# Designing a minibinder against GrpE

Our target was protein GrpE, from unclassified Acidobacteriota.

Target sequence: MEKKPTPATDLEAAAPVHGEPVQGEPAAAEGPSAEEQMKKLEEEKKALFDQLLRRQADFENFRKRMEREQQEARQNAGAALVTALLPVLDAFERALAHPGADEEYRKGIELIYKQLYDALVREGLKPVTALGQTFDPFLHHAVERVETSDHNDQEVLAELQRGYTFRERLLRPALVRVAVAPAAPGAGAPRPGEEED

Starting binder: SDAEDDEAIERERGTPKYDALRLLAQMLRLVADHDSDPLIDVVLEGMARFGPSGERFVRRVARRYPRLRRRLERAKARVAR

Computed backbone of the complex, before any changes:
Amino acid sequence: MEKKPTPATDLEAAAPVHGEPVQGEPAAAEGPSAEEQMKKLEEEKKALFDQLLRRQADFENFRKRMEREQQEARQNAGAALVTALLPVLDAFERALAHPGADEEYRKGIELIYKQLYDALVREGLKPVTALGQTFDPFLHHAVERVETSDHNDQEVLAELQRGYTFRERLLRPALVRVAVAPAAPGAGAPRPGEEED
Amino acid sequence: SDAEDDEAIERERGTPKYDALRLLAQMLRLVADHDSDPLIDVVLEGMARFGPSGERFVRRVARRYPRLRRRLERAKARVAR
């Protein structure tokens, strides 16, 4: 080690450098020993590695949250879009149920209707099951009631408009005609707690 | 303009709205070509409910079927009610 004898180098303090060198390595001039330096570096390495792991976990949690939020937004927008299409499905289904004389036109309508319907089903559209089922107020809306002994009480006799769900959400109920069992002779009023719909 | 409509339509490519409107435009061309008046109006009203995006698709079909422009305006009025 070389001492610098200049007016300005009086650095010093620092130094000290001091007129002493660091020749034959002075153990006392070392701050940490080699063993202490190794331990410090290992602690720093562990701290950085733990930081890295935490950032990876934070990123994965953020990514998963963003994917869920994006999916929910798509579902909401998709429902409004599909709801706007239901009148088109109804009209084309009626046209296909009452075919005209032009078979080539009917086949064209049928092909495009099926392409549209299949695309909507792929996105999560499902028809509500109605005909022959027991009336379900969560899926069906009864617009007509027919007293009859030929069917079970609350049986759906006819589907007047198809209902749909989209991704487990009801877009519209099926409009149905339901059976009502005839009242027994002499029975005037419903029993307490019995509800009609 | 037609060019502005085409650019706006292409900007929406790949969305579910674009896919639905593309299929509705195919339906509209088919029913317009066979002069099926009741189905024309139902498809136009469906497309008009998509707002400006649906109108652009109808205008593109109307290049071959010019009467659809007047019918679109009537359909928009019905949808707004």

The structures and outcomes here were all predicted rather than measured, so experiments might tell a different story.

## 1. Leu23Met and Leu30Val

The first variant carried Leu23Met and Leu30Val, both in binder helix 2, and was a poorer predicted binder. Leu23 had rested against the target's Gln115 and Leu116, and Leu30 against its Tyr105, Gly108, Ile109 and Ile112. The new side chains were still hydrophobic, but the variant could not be placed reliably, so their contacts were unknown. The starting sequence remained our working design.

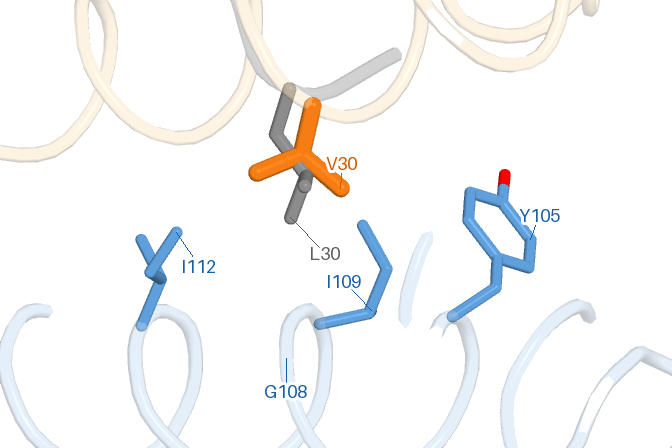
Leu30Val, with the old side chain in gray, the new one in orange, and target residues Tyr105, Gly108, Ile109 and Ile112 in blue. Only one of the repeated predictions is pictured each time, with dashes for its possible hydrogen bonds; the discussion ignores those that don't recur across predictions.

## 2. Glu4Asp and Ser36Asp

With Glu4Asp in helix 1 and Ser36Asp in a loop, predicted affinity rose. Position 4 made no lasting target contact either way. Ser36 had hydrogen-bonded to the target's Tyr105, and Asp36 kept that bond while also packing against the tyrosine. That made the loop the likelier explanation, though neither mutation was tested alone. Both entered the working design.

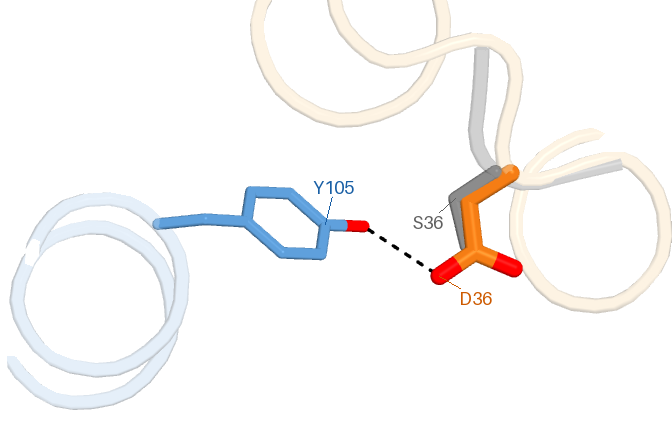
Ser36Asp beside the target's Tyr105.

## 3. Ala20Leu

Ala20Leu, in helix 2, gave a far better predicted binder. The alanine had only grazed the target's Leu85, whereas leucine packed against its Leu120. Binder Leu24 lost its contact with target Val88, and binder Val31 with target Phe92, but filling more of this hydrophobic space apparently outweighed those losses. Leu20 was carried forward.

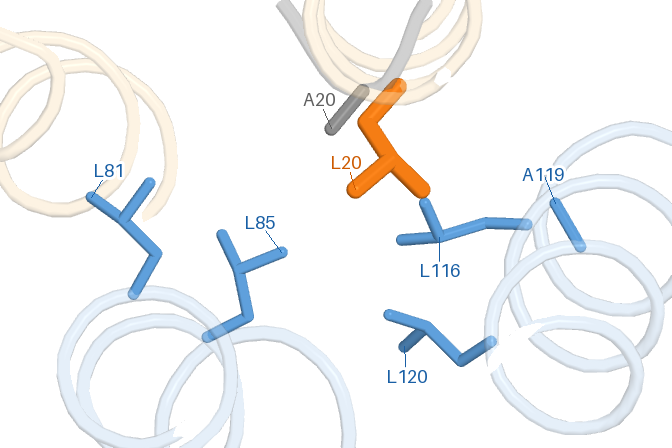
Ala20Leu among target residues Leu81, Leu85, Leu116, Ala119 and Leu120.

## 4. Leu39Asp

Next came Leu39Asp in helix 3, and predicted affinity fell sharply. Leucine had covered the target's Ala91 and Phe92; aspartate merely brushed Ala91 and Arg94. Binder Val31 regained Phe92, but Asp36 lost its hydrogen bond to target Tyr105. A short, charged side chain was probably ill suited to this nonpolar patch, and Leu39 stayed.

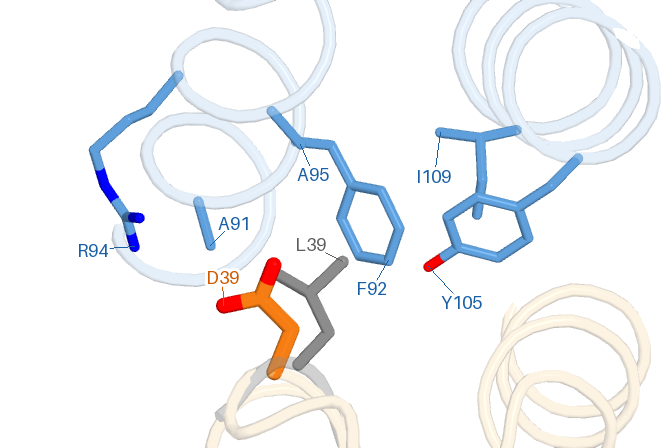
Leu39Asp with nearby target residues, including Ala91, Phe92 and Arg94.

## 5. Leu30Glu and Arg49Ile

Pairing Leu30Glu in helix 2 with Arg49Ile in helix 3 produced a much poorer predicted binder. Leu30 had sat against the target's Tyr105, Gly108, Ile109 and Ile112, and Arg49 against its Ala84. No dependable arrangement emerged for the variant. Burying a carboxylate at position 30 was a plausible cost, but it could not be separated from the other mutation. Neither was kept.

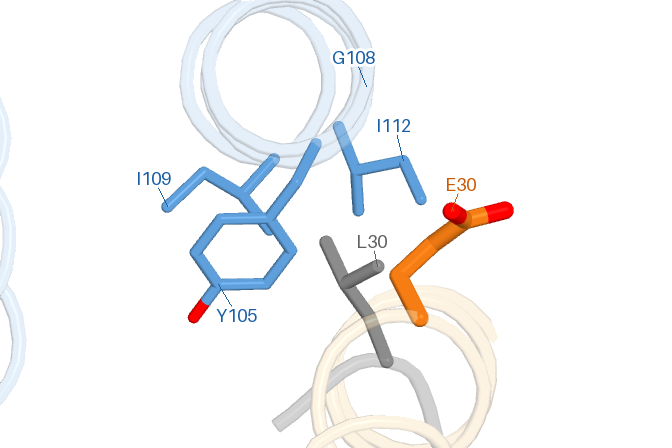
Leu30Glu with the target's Tyr105, Gly108, Ile109 and Ile112.

## 6. Leu39Ile and Arg49Tyr

Leu39Ile and Arg49Tyr, both in helix 3, sent predicted affinity steeply down. Ile39 held on to the target's Phe92 but let go of Ala91, while Tyr49 lay against target Ala84 as arginine had. Binder Asp36 also stopped packing against target Tyr105. Isoleucine branches closer to the backbone than leucine, so shape may have mattered, although the new tyrosine could also have been responsible. The working design stood.

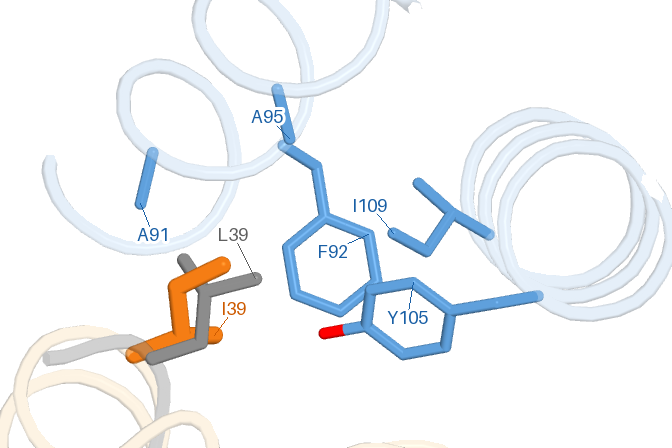
Leu39Ile near target residues Ala91, Phe92 and Ala95.

## 7. Gly46Leu and Phe50Arg

The variant with Gly46Leu and Phe50Arg, again in helix 3, was a far poorer predicted binder. Gly46 had lain just within reach of the target's Ala84, Leu85 and Val88, and Phe50 had packed against its Leu81 and Leu85. Leucine may have crowded a tight space, or arginine may have brought charge onto a greasy surface. Without a trustworthy structure, both ideas remained guesses, and the pair was dropped.

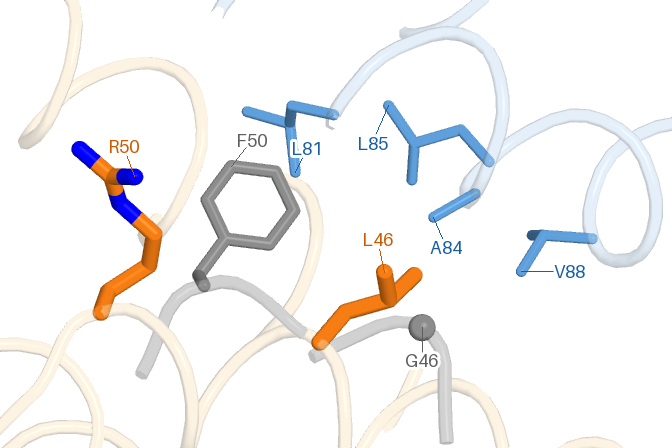
Gly46Leu and Phe50Arg with target residues Leu81, Ala84, Leu85 and Val88.

## 8. Met27Arg and His34Glu

When helix 2 received Met27Arg and His34Glu, predicted affinity fell a long way. Met27 had nestled among the target's Phe92, Ile112, Tyr113 and Leu116, while His34 leaned on its Tyr105. The variant's placement was uncertain, but charge in the hydrophobic cluster around position 27 seemed a likely contributor. Both mutations were left behind.

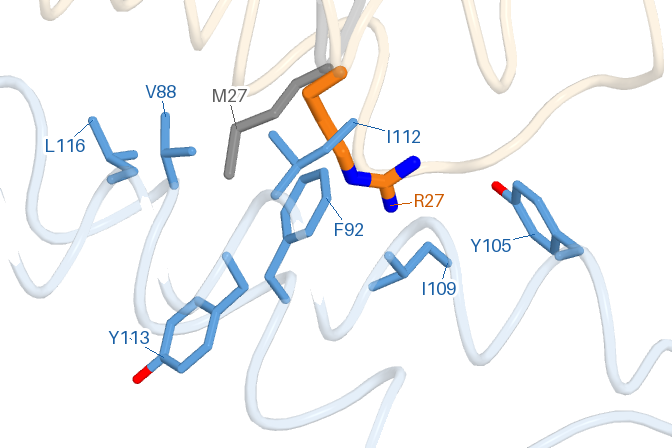
Met27Arg, with the variant laid onto the earlier design's pose, among target residues including Phe92, Ile112, Tyr113 and Leu116.

## 9. Val42Arg

Val42Arg, in helix 3, left predicted affinity essentially unchanged. Valine had contacted the target's Val88 and Ala91; arginine kept both and added Pro87. Why was a charge tolerated here? Perhaps arginine's hydrocarbon stem did the packing while its tip stayed in water. The working design retained valine.

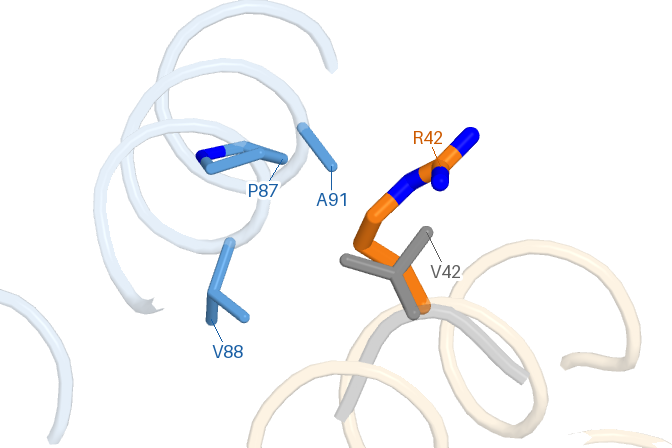
Val42Arg alongside the target's Pro87, Val88 and Ala91.

## 10. Pro16Lys and Met27Phe

Together, Pro16Lys and Met27Phe in helix 2 made a much poorer predicted binder. Lys16 kept proline's contact with target Glu123 and added a salt bridge to it, but also approached the like-charged target Arg167. Phe27 retained the target's Phe92 and Ile112 while losing Tyr113 and Leu116.

Contacts shifted elsewhere too: target Tyr105, for example, traded binder Leu30 and Asp36 for Val31 and Asp37. A rigid ring may have fitted less well than flexible methionine, though the two mutations' effects were entangled. Neither was carried forward.

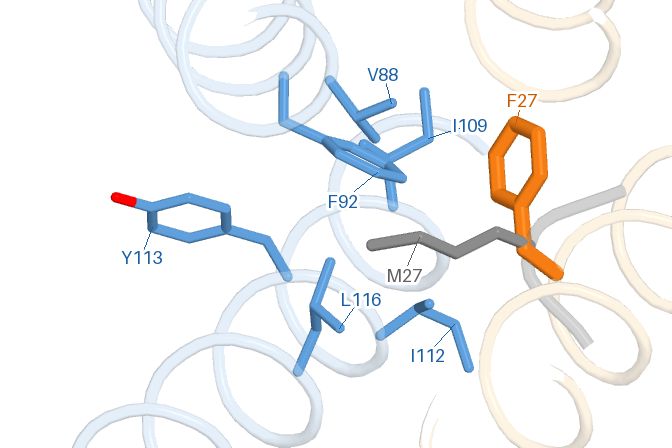
Met27Phe amid target residues including Phe92, Ile112, Tyr113 and Leu116.

## 11. Leu20Ala and Met47Leu

Leu20Ala in helix 2 came with Met47Leu in helix 3, and predicted affinity dropped heavily. Ala20 gave up the target's Leu120 and only skimmed its Leu116, although binder Val31 recovered target Phe92. Position 47 had no consistent target contact before or after. The result agreed with the earlier gain from Ala20Leu alone, without ruling out a cost from Met47Leu. The variant was set aside.

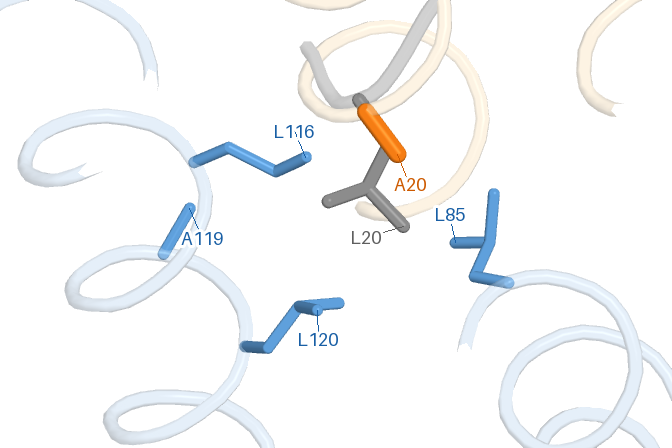
Leu20Ala with target residues Leu85, Leu116, Ala119 and Leu120.

## 12. Asp19Thr and Ala77Arg

Combining Asp19Thr in helix 2 with Ala77Arg in helix 5 yielded a better predicted binder. Asp19 had made no stable contact, and threonine only just reached the target's Ala119. Position 77 had no steady partner on the target in either form. The contacts did not really explain this gain, but both mutations joined the working design.

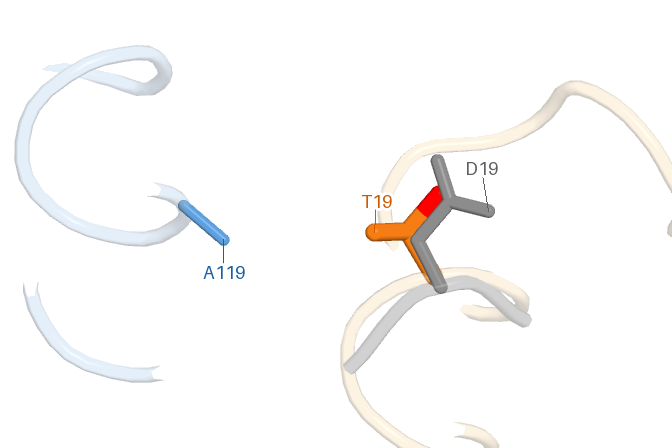
Asp19Thr near the target's Ala119.

## 13. Leu20Val

With Leu20Val in helix 2, predicted affinity held about level. Valine exchanged leucine's packing against target Leu120 for light touches on Leu85, Leu116 and Leu120. Meanwhile, binder Leu30 picked up target Ile112, and Met27 lost target Val88. Position 20 seemed to benefit from more hydrophobic bulk than alanine offered, without strictly requiring leucine. Leu20 nevertheless stayed.

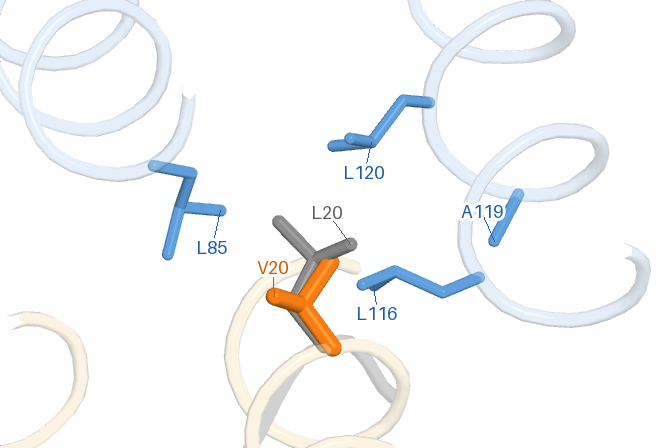
Leu20Val among the target's Leu85, Leu116, Ala119 and Leu120.

## 14. Leu24Ile

Leu24Ile, one turn along helix 2, was a far poorer predicted binder. Isoleucine kept leucine's contact with target Leu85 and even added Leu116. Nearby, target Ile112 gained binder Leu30 but lost Gln26, and binder Met27 came away from target Val88. Branching near the backbone may have disturbed the helix or its seating, though these contacts hardly explained so large a fall. Leu24 was retained.

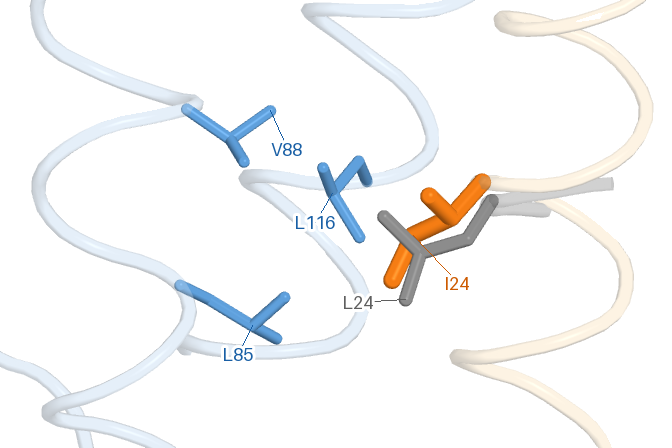
Leu24Ile next to target residues Leu85, Val88 and Leu116.

## 15. Asp36Trp and Gly46Val

After Asp36Trp in the loop and Gly46Val in helix 3, predicted affinity plunged. Asp36 had both packed against and hydrogen-bonded to target Tyr105, and Gly46 had faced the target's Ala84, Leu85 and Val88. The variant found no convincing position on GrpE. Added bulk at either site, or loss of the carboxylate, could have been the cause. The working design was unchanged.

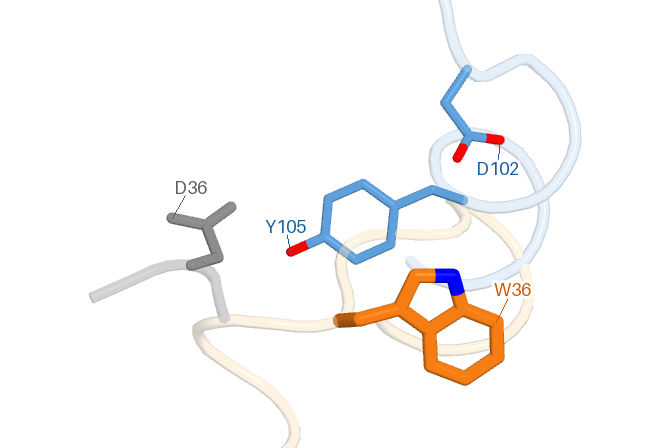
Asp36Trp, with the variant superimposed on the earlier design's pose, beside target Asp102 and Tyr105.

## 16. Gln26Val

Gln26Val, in helix 2, made little difference to predicted affinity. Both side chains lay against the target's Ile112, suggesting that this contact did not depend on glutamine's amide. The mutation was not adopted.

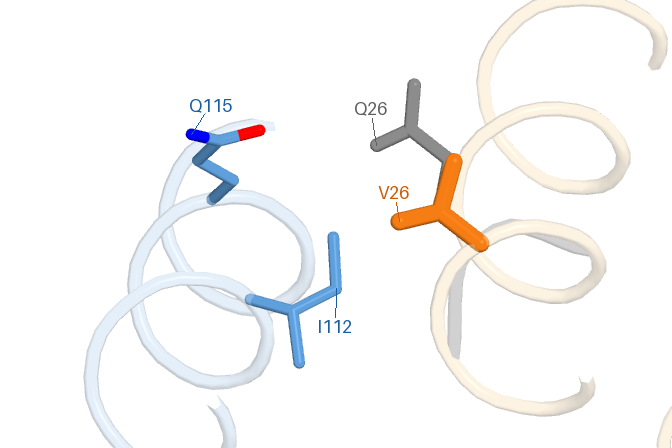
Gln26Val with the target's Ile112 and Gln115.

## What this target wants from a binder

The best design was variant 12, carrying Glu4Asp, Asp19Thr, Ala20Leu, Ser36Asp and Ala77Arg. It was a far better predicted binder than the start, with a confidently modelled interface.

Final binder: SDADDDEAIERERGTPKYTLLRLLAQMLRLVADHDDDPLIDVVLEGMARFGPSGERFVRRVARRYPRLRRRLERAKRRVAR

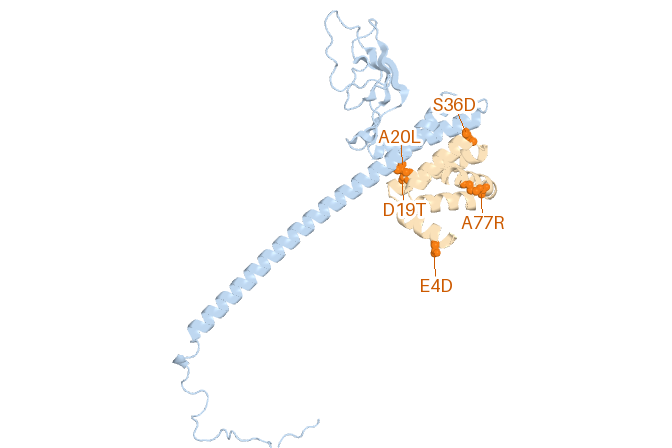
The final complex, with the target in pale blue, the binder in pale orange, and side chains that differ from the start as orange spheres.

So what did the predictions favor? Chiefly, a hydrophobic face on binder helices 2 and 3. The clearest evidence supported leucine or valine over alanine at position 20, near target Leu120; leucine over isoleucine at 24, against target Leu85; and leucine over aspartate at 39, against target Ala91 and Phe92.

Paired mutations argued more tentatively for keeping the binder's Leu23, Met27, Leu30 and Phe50, a tiny Gly46, and His34 and a hydrogen-bonding Asp36 beside target Tyr105. Binder positions 26 and 42 each tolerated a quite different side chain.

The predictions leaned against charge in the middle of the hydrophobic face, bulk at position 46, and any assumption that similar hydrophobic side chains were interchangeable.